The starting design was a 77-residue helical minibinder set against a bacterial DUF2513 domain-containing protein.

Target: MKRDMDLVRLILLEIENKYRSTAIYDLVIEGYDTETVAYHCKILYEAGLISNYKAQYADNEIYGFGVGSLTWDGNDFLEKIRDDSQWKKVKDTITQKGLPMVIETIKSVANAFISAAVEGITNSILKG

Starting design: MTERERLKKPFIRYLILRNEIRQGEDVSPGDYAILNAIGEELPGLQQPDPAVEAVIDAPHVNLAAAEAAFEEFIARQ

The predicted pose of the binder on its target:
Amino acid sequence: MKRDMDLVRLILLEIENKYRSTAIYDLVIEGYDTETVAYHCKILYEAGLISNYKAQYADNEIYGFGVGSLTWDGNDFLEKIRDDSQWKKVKDTITQKGLPMVIETIKSVANAFISAAVEGITNSILKG
Amino acid sequence: MTERERLKKPFIRYLILRNEIRQGEDVSPGDYAILNAIGEELPGLQQPDPAVEAVIDAPHVNLAAAEAAFEEFIARQ
Repeated sequence: MKRDMDLVRLILLEIENKYRSTAIYDLVIEGYDTETVAYHCKILYEAGLISNYKAQYADNEIYGFGVGSLTWDGNDFLEKIRDDSQWKKVKDTITQKGLPMVIETIKSVANAFISAAVEGITNSILKG
Repeated sequence: MTERERLKKPFIRYLILRNEIRQGEDVSPGDYAILNAIGEELPGLQQPDPAVEAVIDAPHVNLAAAEAAFEEFIARQ
């Protein structure tokens, strides 16, 4: 199963929106089947971006799964890609440069856009 | 979605979690919280039910058997 970074972003947003104090069950992302969403949650857990993942099985196939909250790193990653306009710019840059669509490249490109924006704002405040 | 359709997934999840406990698998405090929440939503699950116990006792959960147990359960509600 290929990793889908658009789905990763949607999962992180949905977990942030729904998490209260206990595991989220029946996490559904429109347009994606249960097996696909579960796989992405599993690897997000392995990457340390969400706090828990546990699958439930019937007939030796996934029946459902539970997830925890965003971790500290999960929150920071989401902040870099939360905005639709920013996410589009990051993806377009990666595609145009022929780079792999992986977390490290996404972070690097997002950080470059964030650093440019922060530098401009900071210069205005400090010099004003 | 009907109330019957909404209850099917929690019911079968309950059976899977009970099966995991019965098989001696480690379960988290979060798993027990789920069992309690489903038990409150489906109070009839506290009553003895041979079809439910057969699913829980099996070495692995058989989905067709779990679905049949659900149909018997909902018919009694």

All structures were computed, and each effect on binding was a prediction drawn from the modelled interface, not a measurement.

The binder's first helix lay across the target's strands, with K9, I12 and I16 around target Y63 and R13 paired with target D26. Binder E20 and D31 flanked target K54, I34 rested on target Y25, and V61 and L63 met target A58 and D59.

## Mutant 1: I12→V, V61→K

I12 packed against target Y63, while loop residue V61 touched target A58 and shared a backbone hydrogen bond with target D59. With both substitutions, binding was expected to decrease relative to the parent sequence, the best design so far. The mutant could not be placed reliably; loss of nonpolar packing at either site was a possible cause.

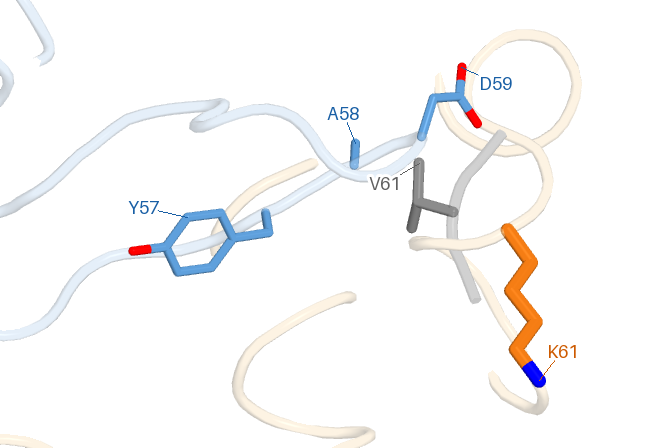
V61→K near target Y57, A58 and D59, with the old side chain gray, the new one orange and target residues blue. Each close-up shows one of several predicted models, with close polar atoms joined by dashes; some don't hold up in repeat predictions, and the text doesn't count them.

## Mutant 2: E20→Q, G30→E

E20 in helix 1 formed a salt bridge with target K54, and G30 in helix 2 had no stable contact. In the model, the pair left the binder no better or worse at binding. Q20 hydrogen-bonded to the target A55 backbone and E30 to target N52, perhaps offsetting the lost bridge. Neither was kept.

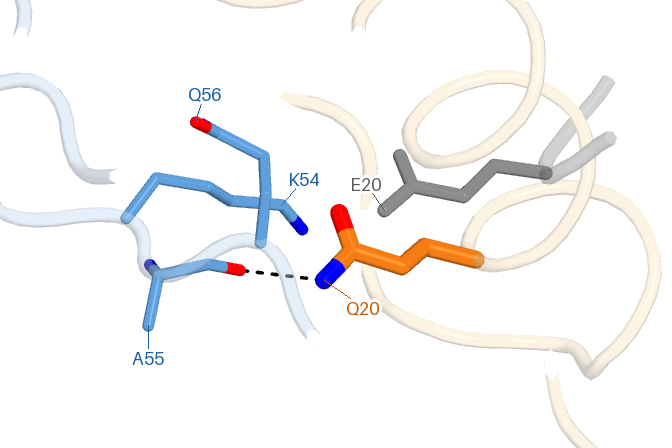
E20→Q beside target K54, A55 and Q56.

## Mutant 3: I12→M, V61→A

These substitutions replaced side chains lying against target Y63 and A58. Versus the parent sequence, the mutant was predicted to bind far worse. Its placement was uncertain, though flexible methionine and short alanine may have fitted less snugly than the branched originals.

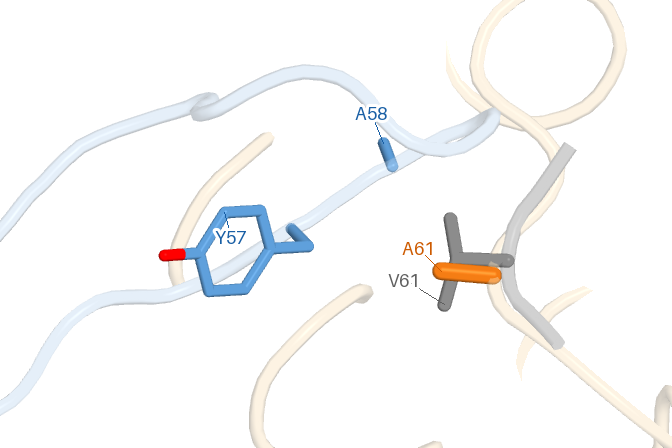
V61→A near target Y57 and A58.

## Mutant 4: L17→Q

L17 in helix 1 only grazed target K54 and Q56. With glutamine there, predicted binding stayed about flat, and the parent sequence stood. Q17 brushed target Q56, and binder R13 gained contacts with target Q56 and Y63, possibly balancing the loss of binder D31's salt bridge to target K54.

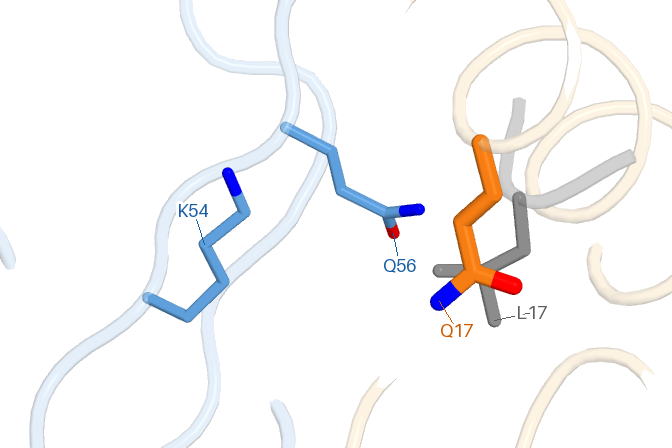
L17→Q beside target K54 and Q56.

## Mutant 5: V27→L, A33→R

Loop residue V27 lightly touched target K54, and A33 in helix 2 had no lasting contact. Binding was expected to increase with this pair, which entered the parent sequence. L27 still only skimmed target K54, and R33 just reached target S21 and T22. Such faint contacts did not explain the gain.

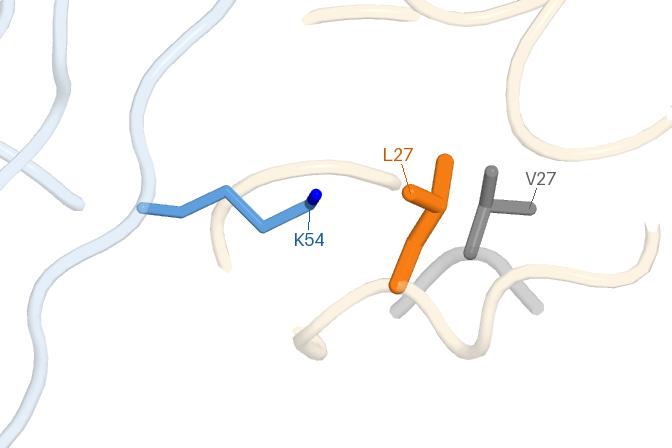
V27→L next to target K54.

## Mutant 6: K8→W, K9→F

In helix 1, K8 brushed target Y63, while K9 lay against that ring and now paired with target D26. The aromatic substitutions appeared to leave the modelled binder far worse at binding. No dependable pose emerged. Losing positive charge near target D26 may have contributed, as may the added bulk.

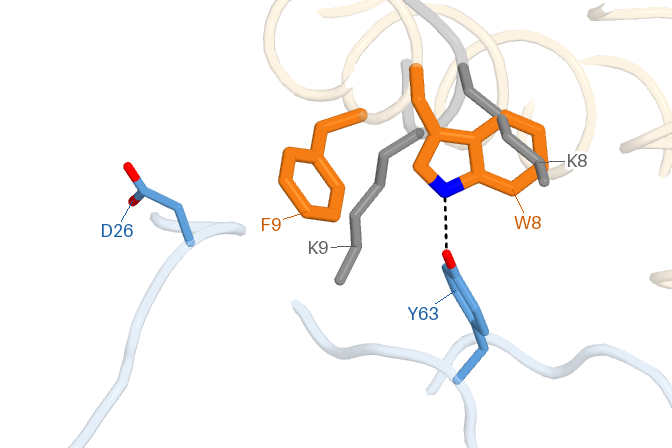
K8→W and K9→F near target D26 and Y63.

## Mutant 7: R13→E, I16→V

R13 formed a salt bridge with target D26 and leaned on target Y25; I16 packed against target Q56 and Y63. Against the parent sequence, this mutant was computed to bind far worse. It had no clear bound position. Glutamate would plausibly repel target D26, and valine would fill less space.

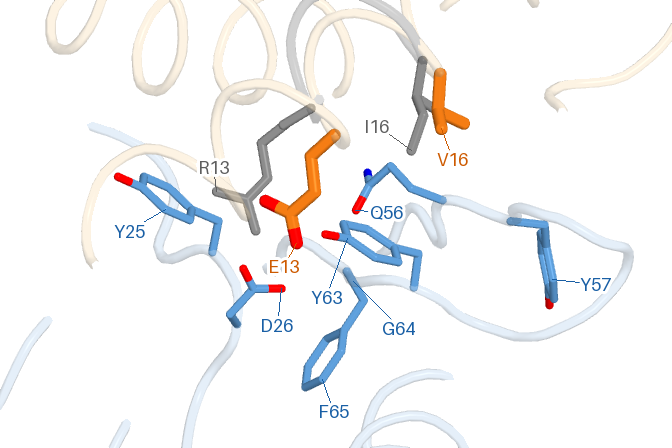
R13→E and I16→V among target Y25, D26, Q56 and Y63.

## Mutant 8: S28→T

S28, in the loop before helix 2, hydrogen-bonded to target N52. When threonine replaced it, predicted binding went up, and the substitution was kept. T28 packed against target K54 instead, while binder G30 and D31 gained backbone hydrogen bonds to target Y25. The extra methyl group may have seated the start of helix 2 more favorably.

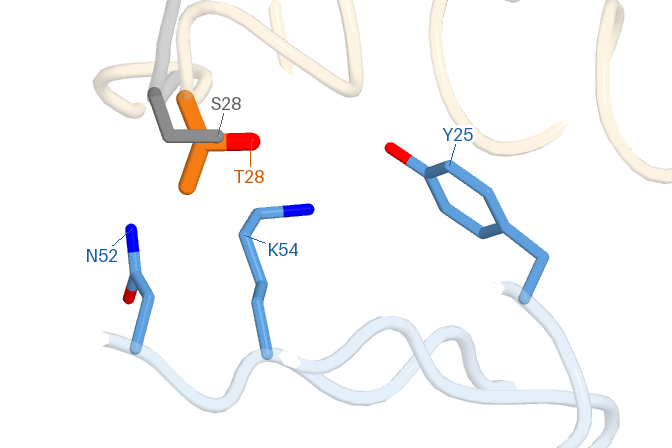
S28→T with target Y25, N52 and K54.

## Mutant 9: K9→L

K9 paired with target D26, packed against target Y63 and hydrogen-bonded to its backbone. With leucine, binding was expected to fall below that of the parent sequence. L9 scarcely reached either residue, suggesting that the site favored a long side chain with a positive, hydrogen-bonding tip.

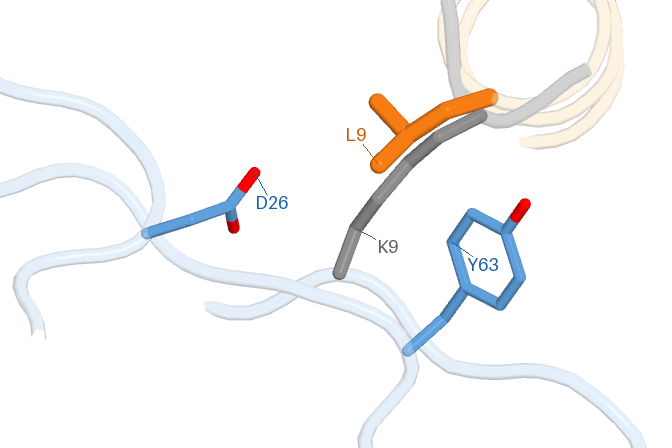
K9→L beside target D26 and Y63.

## Mutant 10: I16→M, G30→M

I16 sat against target Q56 and Y63, and the G30 backbone bonded to target Y25. In the model, the methionines left the binder much poorer at binding. The complex was too uncertain to read, but disturbed packing at 16 or crowding at 30 could have been responsible.

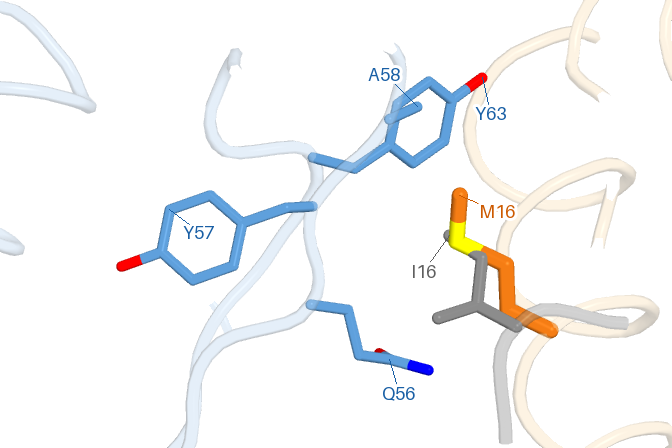
I16→M near target Q56, Y57, A58 and Y63.

## Mutant 11: I34→L, Q46→R

I34 in helix 2 rested on target Y25, and loop residue Q46 made no persistent contact. Versus the parent sequence, the mutant was predicted to bind better, and both substitutions were carried forward. L34 stayed on target Y25 and R46 found no steady partner. Binder R13 shifted its packing from target Y25 to Q56, losing its hydrogen bond to the latter. A better leucine fit or longer-range charge attraction was possible, but the contacts did not settle the cause.

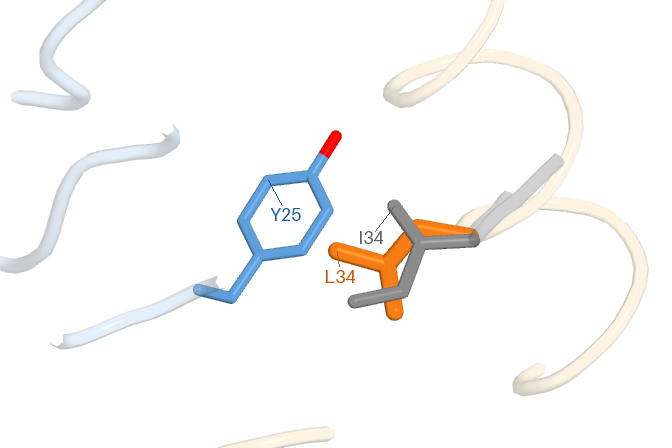
I34→L against target Y25.

## Mutant 12: I12→L, V61→F

I12 touched target Y63, and V61 met target A58 and D59. Once both were replaced, computed binding dropped sharply. L12 and F61 kept their packing partners, but the backbone bond from position 61 to target D59 disappeared, and binder L63 left target Y63. The bulky ring may have displaced the loop, although its effect was not isolated.

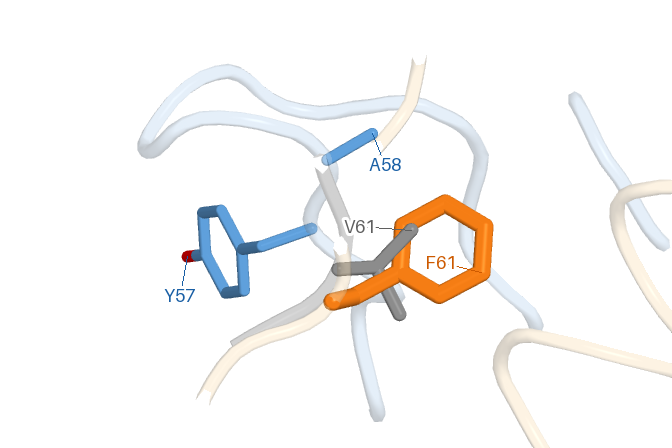
V61→F near target Y57 and A58.

## Mutant 13: L27→W, N62→Y

Of these loop residues, L27 now lacked a steady contact and N62 grazed target D59. Binding was expected to decrease greatly relative to the parent sequence. The aromatics added no contacts, and binder T28 lost its packing against target K54. That hinted at loop distortion but hardly explained so large a drop.

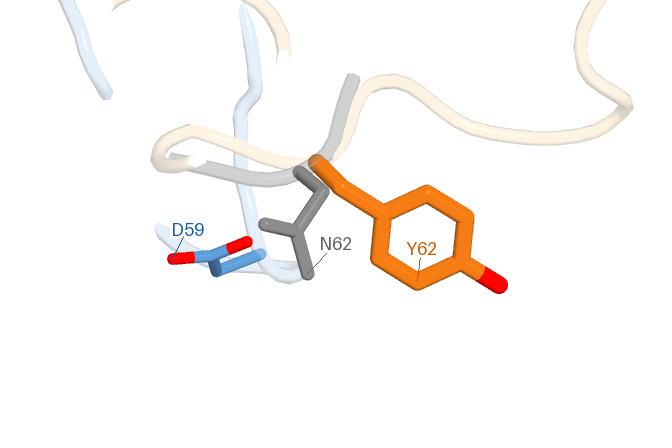
N62→Y next to target D59.

## Mutant 14: K9→R

K9 engaged target D26 and both the side chain and backbone of target Y63. In the model, arginine appeared to leave binding about unchanged. R9 reproduced all these interactions, consistent with a preference for length and positive charge. The parent sequence retained lysine.

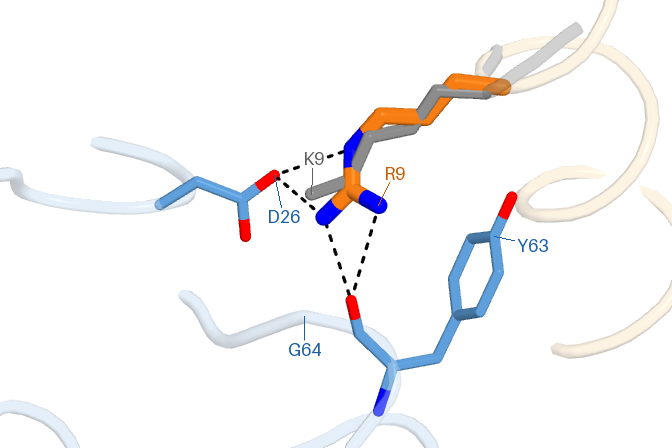
K9→R with target D26, Y63 and G64.

## Mutant 15: K9→Y, R13→I

K9 and R13 both paired with target D26, and packed against target Y63 and Q56 respectively. Compared with the parent sequence, the mutant was predicted to bind far worse. No trustworthy arrangement was found, plausibly because target D26 had lost its positive partners.

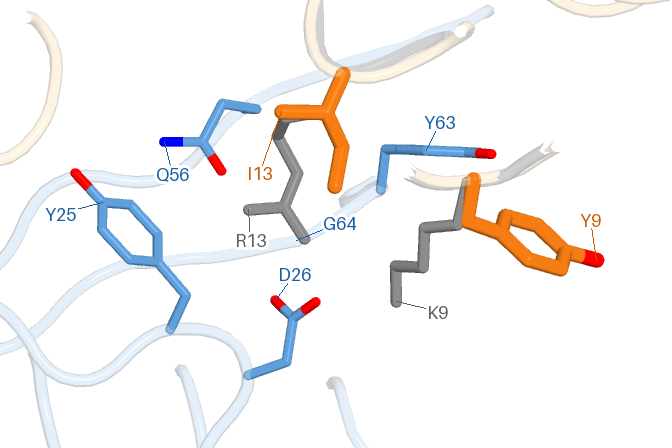
K9→Y and R13→I, laid onto the parent sequence's pose, near target Y25, D26, Q56 and Y63.

## Mutant 16: D31→Y, R33→Y

In helix 2, D31 hydrogen-bonded to target Y25 and formed a salt bridge with target K54, while R33 rested on target T22. With tyrosines at both sites, predicted binding went down steeply. Y31 made extensive contact with target Y25, K54, Q56 and G66, and binder E25 paired with target K54. However, Y33 only skimmed target T22, and binder T28 came away from target K54. The new contacts apparently could not replace the original ones.

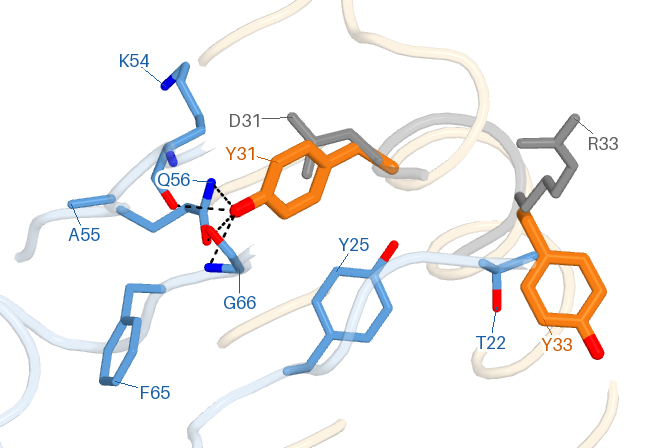
D31→Y and R33→Y among target T22, Y25, K54, Q56 and G66.

## Mutant 17: E20→Y, D31→Y

E20 and D31 both formed salt bridges with target K54. With these substitutions, binding was expected to fall far below that of the parent sequence. Y20 bonded to the target Y57 backbone and Y31 met target K54 and Q56, while binder G30 lost its bond to target Y25. Removing the acidic partners of target K54 was a likely cost.

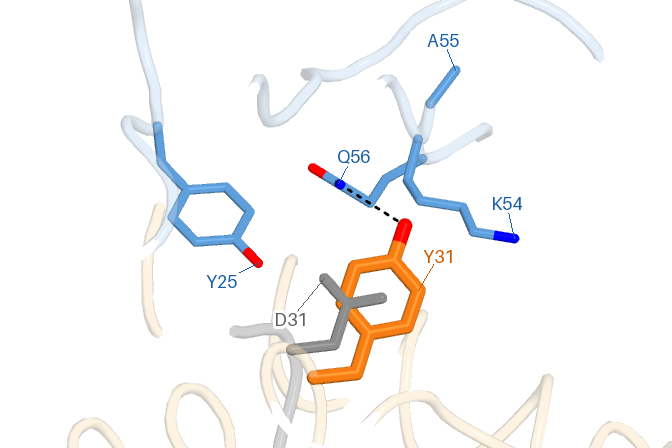
D31→Y near target Y25, K54, A55 and Q56.

## The resulting design

The best design was mutant 11, carrying V27→L, S28→T, A33→R, I34→L and Q46→R. It was predicted to bind far better than the start, with a confidently modelled interface.

Final sequence: MTERERLKKPFIRYLILRNEIRQGEDLTPGDYRLLNAIGEELPGLRQPDPAVEAVIDAPHVNLAAAEAAFEEFIARQ

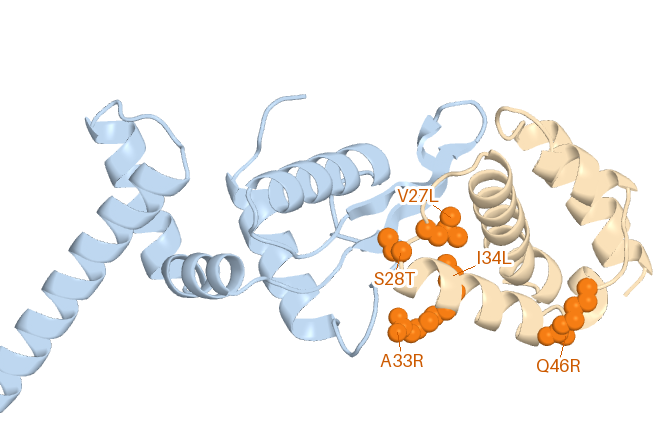
The final complex, with the target pale blue, the binder pale orange and side chains that differ from the start as orange spheres.

The predictions favored long, positive side chains at binder positions 9 and 13 facing target D26, with lysine or arginine serving at 9. They also favored acidic residues at 20 and 31 around target K54, although Q20 was tolerated alongside E30. Branched nonpolar residues supplied the packing: I12, I16 and L63 around target Y63, V61 on target A58, and L34 on target Y25. Threonine at 28, the only substitution to help on its own, accompanied backbone bonds from G30 and D31 to target Y25.

The predictions argued against removing the positive charges near target D26, changing I12 and V61 together, or adding aromatics at the sites tried, though these were only tested in paired substitutions. Preserving the charge pairs and the backbone bonds to target Y25 and D59 appeared more useful than adding contact through bulk.